Trial edits to a nanobody against a DUF5615 domain-containing protein

The target is a DUF5615 domain-containing protein from a Verrucomicrobiota bacterium, numbered sequentially: MVESAKFFGALNAEEAAQISKRHNVTWVIAYDADRLARNSAPILEHPVSPNAFCYLLDRRPSEVPPFLRLMAQTGRFKLFRALNP
The starting binder is a nanobody, also numbered sequentially along its chain: QVQLVESGGGLVQAGGSLRLSCAVSGRTSSDNLMGWFRQAPGKEREFVATIIGGDRTTLYADSVKGRFTISRDTAKNMVFLQMNSLKIEDTALYYCAVRLKFSEFVLVLESQYDYWGQGTQVTVSS

Folding the sequences together gives this model.
Amino acid sequence: MVESAKFFGALNAEEAAQISKRHNVTWVIAYDADRLARNSAPILEHPVSPNAFCYLLDRRPSEVPPFLRLMAQTGRFKLFRALNP
Amino acid sequence: QVQLVESGGGLVQAGGSLRLSCAVSGRTSSDNLMGWFRQAPGKEREFVATIIGGDRTTLYADSVKGRFTISRDTAKNMVFLQMNSLKIEDTALYYCAVRLKFSEFVLVLESQYDYWGQGTQVTVSS
């Protein structure tokens, strides 16, 4: 769980990409950044920044960095393929 | 409080097909993640396929995409993996897994699933 909190709480795309590659992430599912931020803050022992990666994934999914590709968007979920170049 | 029992494994020739079943007992939720992982001898357990229960969205590992199909029968509380065009490299112990508390973002990794079955062996021969 700490690795997921670090990925979604990352403040820059390079940090998130390194976590994705290190763990061979293939798919990312995102749907509720506010809930994620609440659940992650105790694990990280600090609040999640409003500039964190989870907010990009949830609110601006077409603007994700190149290591992710938006594959689908439902009313609840954004689905990303991790490309891990 | 959730138990998963896999079945349908066996010995099959390369190019053949098998259908794995996973019987799920206990509480089922519309928003859970249900999936299949596999482990070949001497290798780490790897992701195969998952289905998002709430909207039936399916995700696959590259190595199986186009050959395997995950599906769910909510009425029977079952999850299936249809495996076609089997290769020797598909030989592994196949596990069914579920994540019940799907409430936020998920990296699709083994550590994100809460309950696991015992596994069913699939052996593909040339």
Every structure, contact and outcome described here is a model's prediction; none has been measured in an experiment.

Trial 1 edits three residues of the third binding loop, CDR3, of the starting design, which serves as the first template: Phe102Tyr/Ser103Gln/Leu107Val. With these edits in place, binding to the target is predicted to be weaker than for the template. In the template, the binder's Leu107 packs against the target's Ser4, Phe7, Phe8, Val25 and Val28, Phe102 lies on the target's Ile29, Tyr31 and Phe77, and Ser103 only grazes Tyr31 and Arg35. The model gives no dependable placement for the three new side chains. One possible reason is that Val, shorter than Leu, fills the greasy pocket at 107 less well, but the edits are not separated. The template is unchanged.

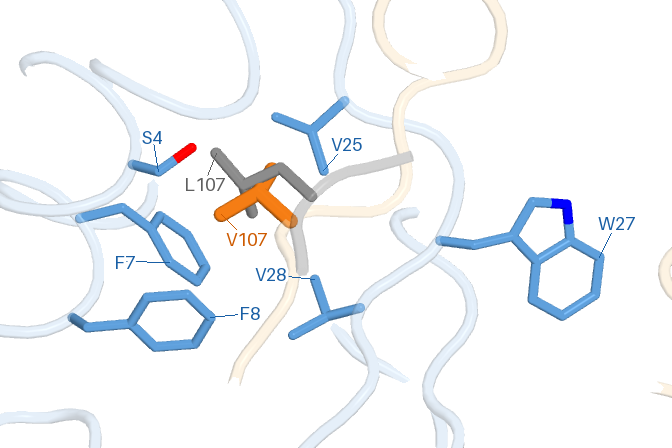
Close-up of the Leu107Val edit, with the old side chain in gray, the new one in orange and the target's Ser4, Phe7, Phe8, Val25, Trp27 and Val28 in blue. The close-ups each come from a single predicted structure, whose polar contacts are dashed; the text follows the consensus of the predictions, so the two can differ.

Trial 2 combines Asp31Asn in CDR1 with Glu104Leu/Val106Gly/Gln112Asp in CDR3. After these edits, the binder is expected to show a loss in affinity relative to the template. Glu104 hydrogen-bonds to the target's Asn39, and Val106 packs on the target's Ile29 while pairing with it backbone to backbone. Asp31 and Gln112 make only slight contact, with the target's Arg76 and with Met1 and Ser4. None of the replacements is placed with confidence. Gly has no side chain to cover Ile29, which may contribute, though the trial cannot say how much. The starting design remains the template.

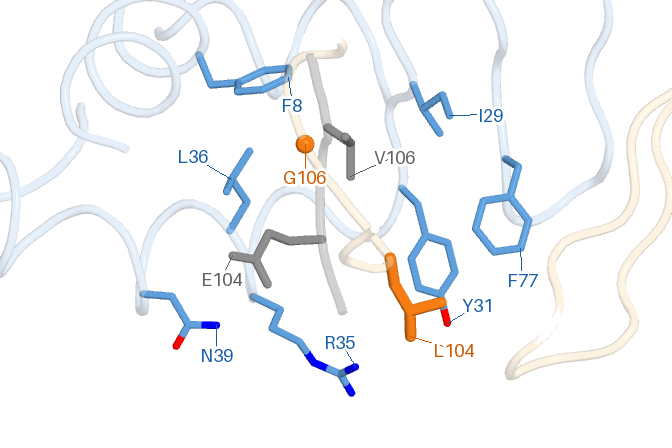
Close-up of the Glu104Leu and Val106Gly edits, with the target's Phe8, Ile29, Tyr31, Arg35, Leu36, Asn39 and Phe77.

Trial 3 makes the edits Ser103Thr/Phe105Pro/Val108Pro, all in CDR3. If they are made, the binder is predicted to bind the target worse. Phe105 is the most deeply engaged residue of the template, touching the target's Phe8, Ala30, Tyr31, Asp32, Ala33, Leu36, Cys54, Leu57 and Asp58. Val108 packs on the target's Trp27 and Ile29 and shares a backbone-to-backbone hydrogen bond with Trp27. With the edits, the model cannot settle where these residues lie. Pro has one fewer backbone group for hydrogen bonding, a plausible handicap at 108, but the three edits are judged only together. The template stays as it is.

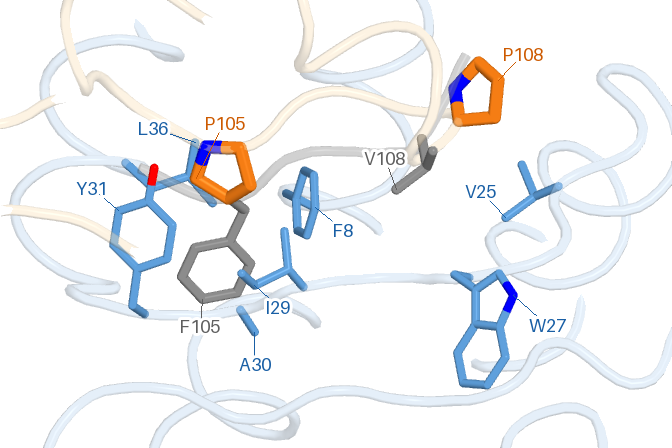
Close-up of the Phe105Pro and Val108Pro edits, with the target's Phe8, Val25, Trp27, Ile29, Ala30, Tyr31 and Leu36.

Trial 4 makes a single edit, Ile52Phe, in CDR2. With it in place, predicted binding falls. Ile52 rests on two greasy target residues, Ile29 and Phe77, both on strands. Phe is also greasy but larger, and its position here is left uncertain by the model. The extra bulk may be hard to accommodate in this version of the interface, although the contacts alone do not settle the matter. The edit is not carried forward.

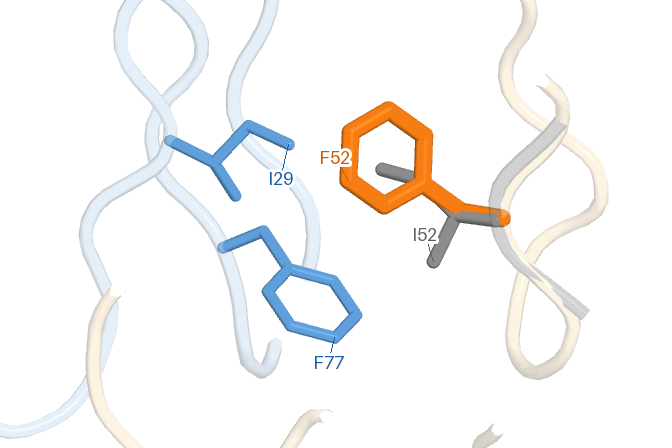
Close-up of the Ile52Phe edit, with the variant laid onto the earlier design's pose and the target's Ile29 and Phe77 drawn.

Trial 5 edits CDR3 at three places: Arg99Ile/Phe105Leu/Ser111Ala. The likely effect, as modelled, is that binding gets weaker. Arg99 has no steady contact with the target and Ser111 only brushes the target's Met1, so Phe105, with its broad contact surface, is the most engaged of the three. Leu is greasy but lacks an aromatic ring, and it may cover less of that surface. No reliable pose supports a closer reading, and the other two edits cannot be excluded as causes. The template is kept.

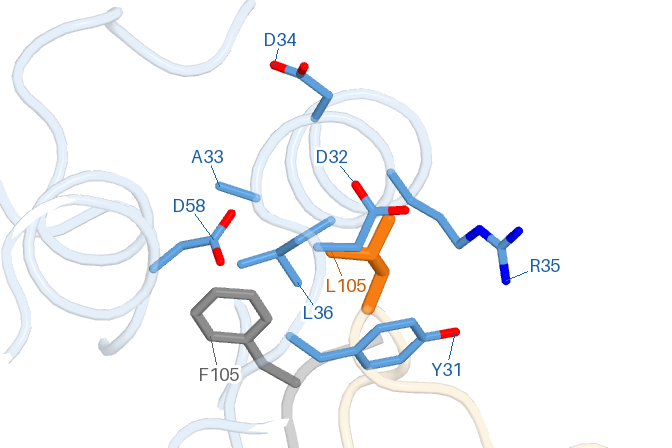
Close-up of the Phe105Leu edit, with the variant laid onto the earlier design's pose and the target's Tyr31, Asp32, Ala33, Asp34, Arg35, Leu36 and Asp58 drawn.

Trial 6 joins Ile52Phe in CDR2 to Phe102Ile/Glu104Ser/Phe105His in CDR3. With these edits in place, binding to the target is predicted to be far stronger than for the template. His105 keeps nearly all the packing of Phe105, losing only the target's Leu57, and its side chain adds hydrogen bonds to the backbone of the target's Tyr31, Asp32 and Cys54. Ser104 gives up the bond to Asn39 and sits instead on the target's Arg35 and Leu36. Phe52 touches the same Ile29 and Phe77 as Ile52 did, while Ile102 keeps only Phe77. The polar ring of His, able both to pack and to hydrogen-bond, offers a likely explanation, but the four edits arrive together and the credit cannot be divided. All four are carried forward in the new template.

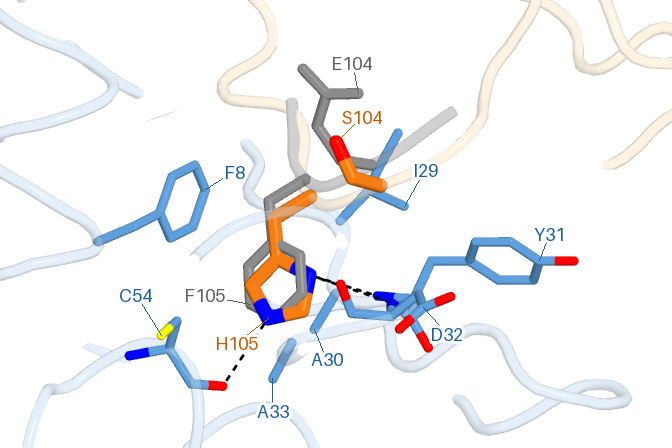
Close-up of the Phe105His and Glu104Ser edits, with the target's Phe8, Ile29, Ala30, Tyr31, Asp32, Ala33 and Cys54.

Trial 7 makes the edits His105Lys/Val106Asn/Ser111Asn in CDR3 of the new template. After them, the binder is expected to show a large loss in affinity relative to the template. His105 supplies both packing and side-chain hydrogen bonds, and Val106 covers the target's Ile29; Ser111 barely reaches Met1. The new residues have no trustworthy placement. Lys is polar but has no aromatic ring, so it may not replace both roles of His105, although Val106Asn could matter as well. The edits are dropped.

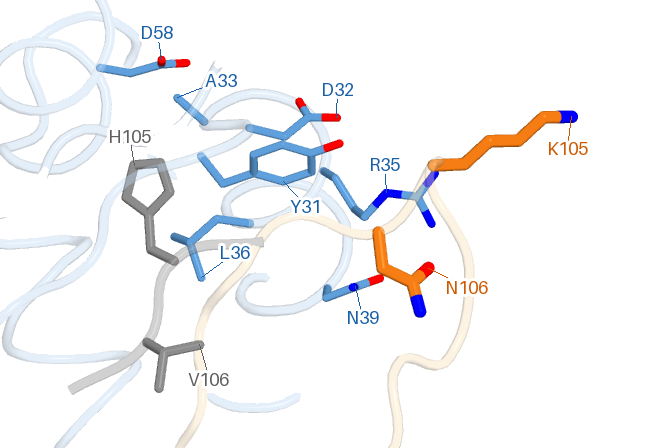
Close-up of the His105Lys and Val106Asn edits, with the variant laid onto the earlier design's pose and the target's Tyr31, Asp32, Ala33, Arg35, Leu36, Asn39 and Asp58 drawn.

Trial 8 makes the edits Phe52Ile/Asp55Glu in CDR2 and Ser104Phe/His105Phe in CDR3. If they are made, the binder is predicted to bind the target far worse. Some contacts hold or improve: Ile52 still lies on the target's Ile29 and Phe77, Phe104 still meets Arg35 and Leu36, and Glu55 gains a salt bridge with the target's Arg76 and packing on Phe77. Phe105, however, loses all the side-chain hydrogen bonds made by His105, while keeping most of its packing. That loss of polar bonding is a reasonable suspect, within a group of four edits. The template from trial 6 stands.

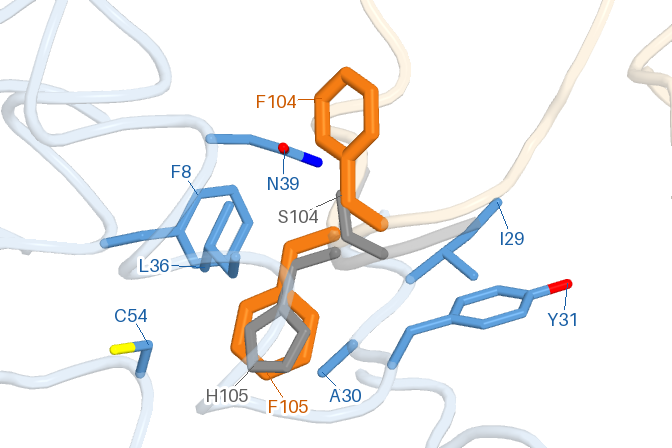
Close-up of the His105Phe and Ser104Phe edits, with the target's Phe8, Ile29, Ala30, Tyr31, Leu36, Asn39 and Cys54.

Trial 9 tests Leu59Met alone, at the end of CDR2. With it in place, predicted binding falls. Leu59 packs on the target's Trp27 and Leu79. Met59 keeps Leu79 and adds Ala72, Phe77 and Lys78, but leaves Trp27. Nearby, Thr57 gains Phe77, while Phe52 loses Ile29 and Ile102 loses Phe77. The longer, more flexible Met may shift the contacts away from Trp27 at a net cost. Leu59 is retained.

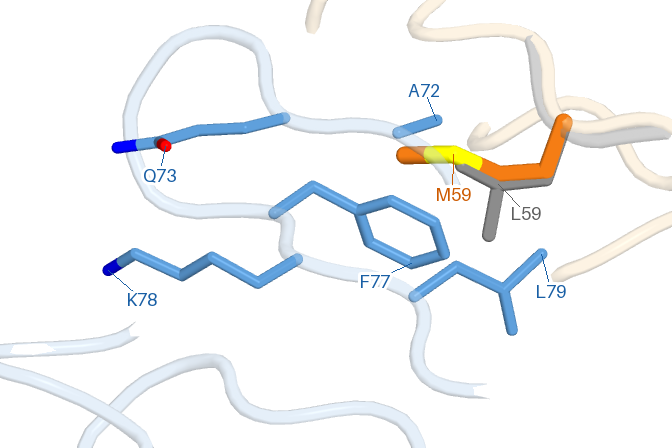
Close-up of the Leu59Met edit, with the old binder laid onto the new pose and the target's Ala72, Gln73, Phe77, Lys78 and Leu79 drawn.

Trial 10 tests Leu107Trp alone, in CDR3. The likely effect, as modelled, is that binding gets much weaker. Trp107 still touches the target's Ser4, Phe7, Phe8 and Val25 and adds Glu3, Ile19 and His23, losing only Val28. The list of contacts grows, so it does not explain the result by itself; Trp may simply be too large to fit this pocket without strain. Leu107 stays in the template.

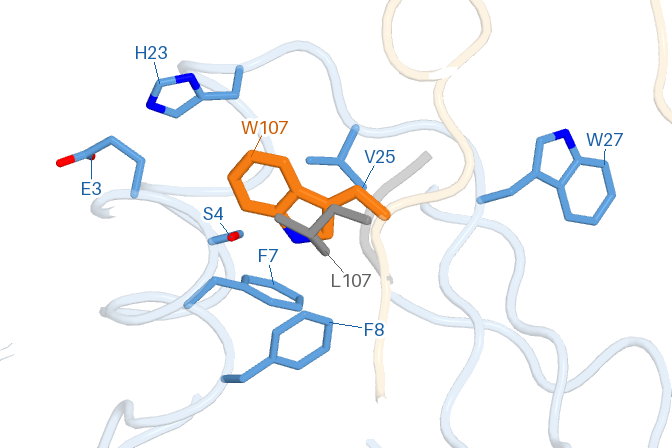
Close-up of the Leu107Trp edit, with the target's Glu3, Ser4, Phe7, Phe8, His23, Val25 and Trp27.

Trial 11 tests Ser104Leu alone, also in CDR3. With it in place, binding to the target is predicted to be far weaker than for the template. Ser104 is small and packs on the target's Arg35 and Leu36, both on a helix. The model commits to no position for Leu104. Its greater bulk may be poorly tolerated here, even though Leu36 is itself a greasy neighbor. Ser104 is kept.

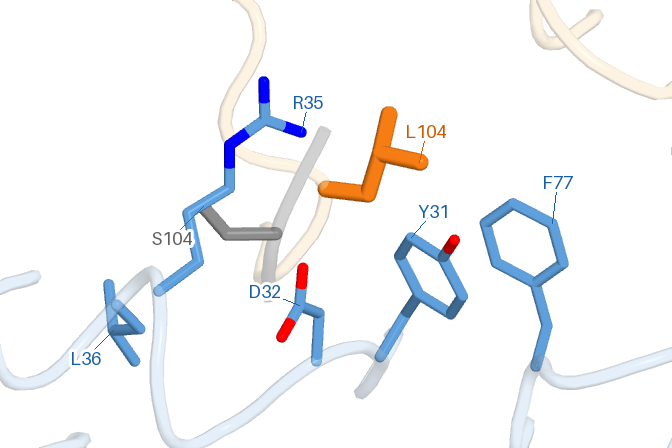
Close-up of the Ser104Leu edit, with the target's Tyr31, Asp32, Arg35, Leu36 and Phe77.

Trial 12 combines Leu59Ser in CDR2 with Ser103Asn/Ser104Tyr/Leu109Arg in CDR3. After these edits, the binder is expected to show a large loss in affinity relative to the template. Leu59 covers the target's Trp27 and Leu79, Leu109 packs on His23 and Val25, and Ser103 packs on Arg35 and bonds to it through its own backbone. The replacements are not confidently positioned. Two greasy side chains give way to polar or charged ones, which probably weakens the packing, but no single edit can be blamed. The template does not change.

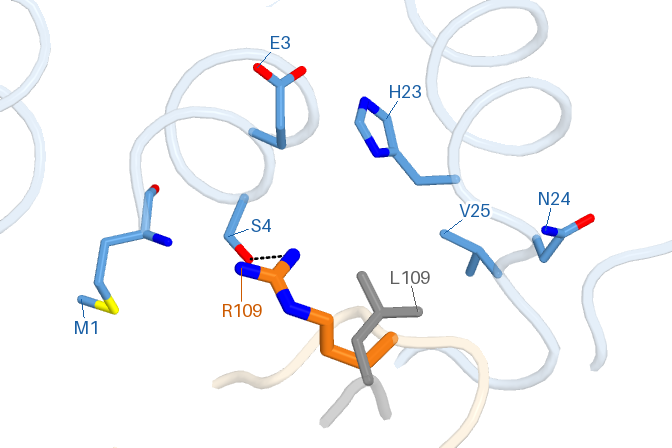
Close-up of the Leu109Arg edit, with the target's Met1, Glu3, Ser4, His23, Asn24 and Val25.

Trial 13 tests Val106Phe alone, in the middle of CDR3. If it is made, the binder is predicted to bind the target worse. Phe106 retains both the packing on the target's Ile29 and the backbone-to-backbone hydrogen bond with it. The listed contacts therefore do not account for the drop. Val106 remains.

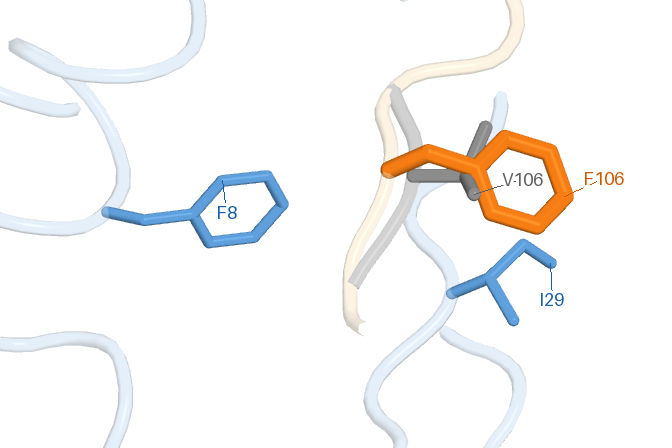
Close-up of the Val106Phe edit, with the target's Phe8 and Ile29.

Trial 14 tests Thr57Val alone, in CDR2. With it in place, predicted binding rises. Thr57 has no steady contact with the target, whereas Val57 packs on the target's Thr74 and Leu79, and the neighboring Leu59 gains Ile29. Val is greasier than Thr at a similar size, which plausibly suits this largely greasy patch. Val57 is carried forward, and the design holding it is the new template.

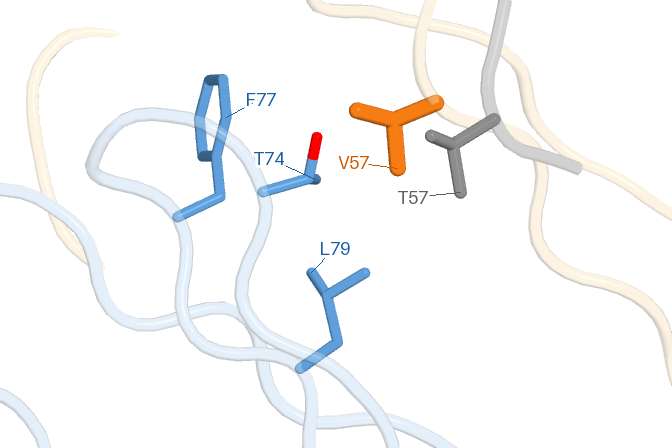
Close-up of the Thr57Val edit, with the target's Thr74, Phe77 and Leu79.

Trial 15 makes the edits Ile102Pro/Val106Ile/Leu109Met in CDR3. The likely effect, as modelled, is that binding gets stronger. Ile106 keeps its packing and backbone bond to the target's Ile29 and adds Tyr31; Met109 holds the same His23 and Val25 as Leu109. Pro102 gives up Ile29 and Phe77 and merely skims Tyr31. Around them, Phe47 gains Thr26, Phe52 exchanges Ile29 and Leu79 for Tyr31, and Val57 exchanges Thr74 for Phe77. The larger greasy surface of Ile106 may help, but the edits are not tested apart. All three enter the template.

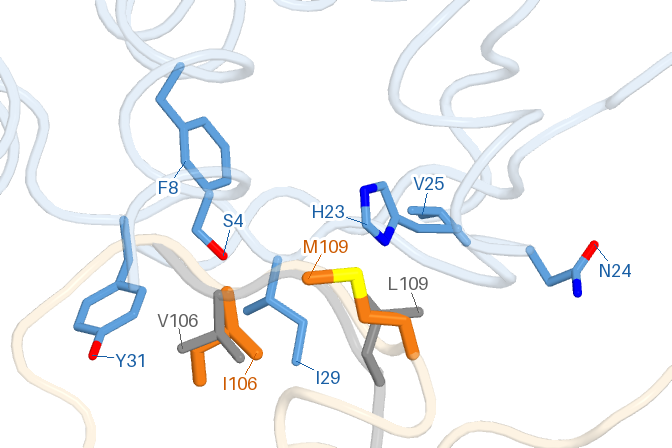
Close-up of the Val106Ile and Leu109Met edits, with the target's Ser4, Phe8, His23, Asn24, Val25, Ile29 and Tyr31.

Trial 16 tests Ile106Asn alone. With it in place, binding to the target is predicted to be weaker than for the template. Asn106 keeps Ile29, by packing and by backbone, but loses Tyr31. Ser104 also loses its backbone hydrogen bond to the target's Tyr31, and His105 loses its packing on Ala30 and its side-chain bond to the backbone of Tyr31; Phe52 regains Ile29. A polar side chain probably suits this greasy spot less well than Ile. The edit is not kept.

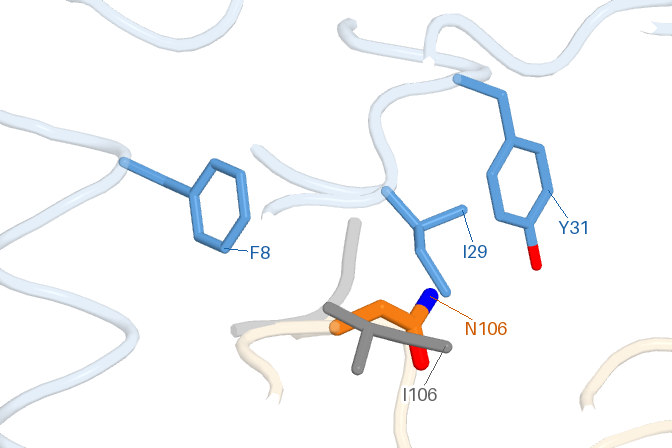
Close-up of the Ile106Asn edit, with the target's Phe8, Ile29 and Tyr31.

The best design overall is therefore the one from trial 15, which differs from the start by Ile52Phe/Thr57Val/Phe102Pro/Glu104Ser/Phe105His/Val106Ile/Leu109Met and is predicted to bind far more strongly than it. Its sequence is: QVQLVESGGGLVQAGGSLRLSCAVSGRTSSDNLMGWFRQAPGKEREFVATIFGGDRVTLYADSVKGRFTISRDTAKNMVFLQMNSLKIEDTALYYCAVRLKPSSHILVMESQYDYWGQGTQVTVSS

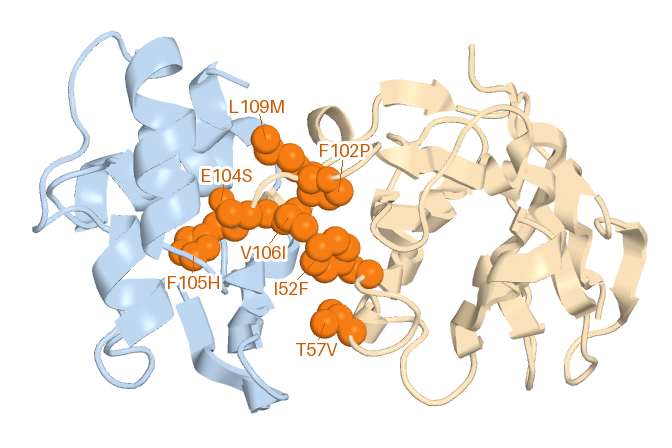
The whole final complex, with the target in pale blue, the binder in pale orange and the side chains that differ from the start as orange spheres.

Taken together, the predictions favor a binder whose CDR3 lies along the target's strand from Thr26 to Ala30 and reaches the helix residues beyond it. Position 105 carries much of the interface and appears to want an aromatic ring that can also hydrogen-bond: His does both, while Phe, Leu, Lys and Pro all appear in weaker designs, though always beside other edits. Position 104 favors a small side chain; Leu alone is costly, and Phe and Tyr fare badly within groups. Position 107 favors Leu, since Trp alone is too much and Val, in a group, does no better. At 106 a branched greasy residue is favored, Val or Ile, over Phe or Asn, each of which weakens binding when tested alone.

In CDR2, Val57 is a clear gain by itself, and Leu59 is preferred to Met. Phe52 is less certain: it loses alone in the starting design but belongs to the group that wins in trial 6. Leu or Met serves at 109, where Arg falls within a losing group. Position 102 seems to need little contact, as Pro there accompanies a gain. Asp62, with its salt bridge to the target's Arg81, and Tyr60, with its backbone bond to Trp27, are never edited, so their worth is inferred from contacts only. What the predictions advise against is bulk at 104 and 107, polar side chains facing the greasy strands, and the assumption that more contacts mean tighter binding.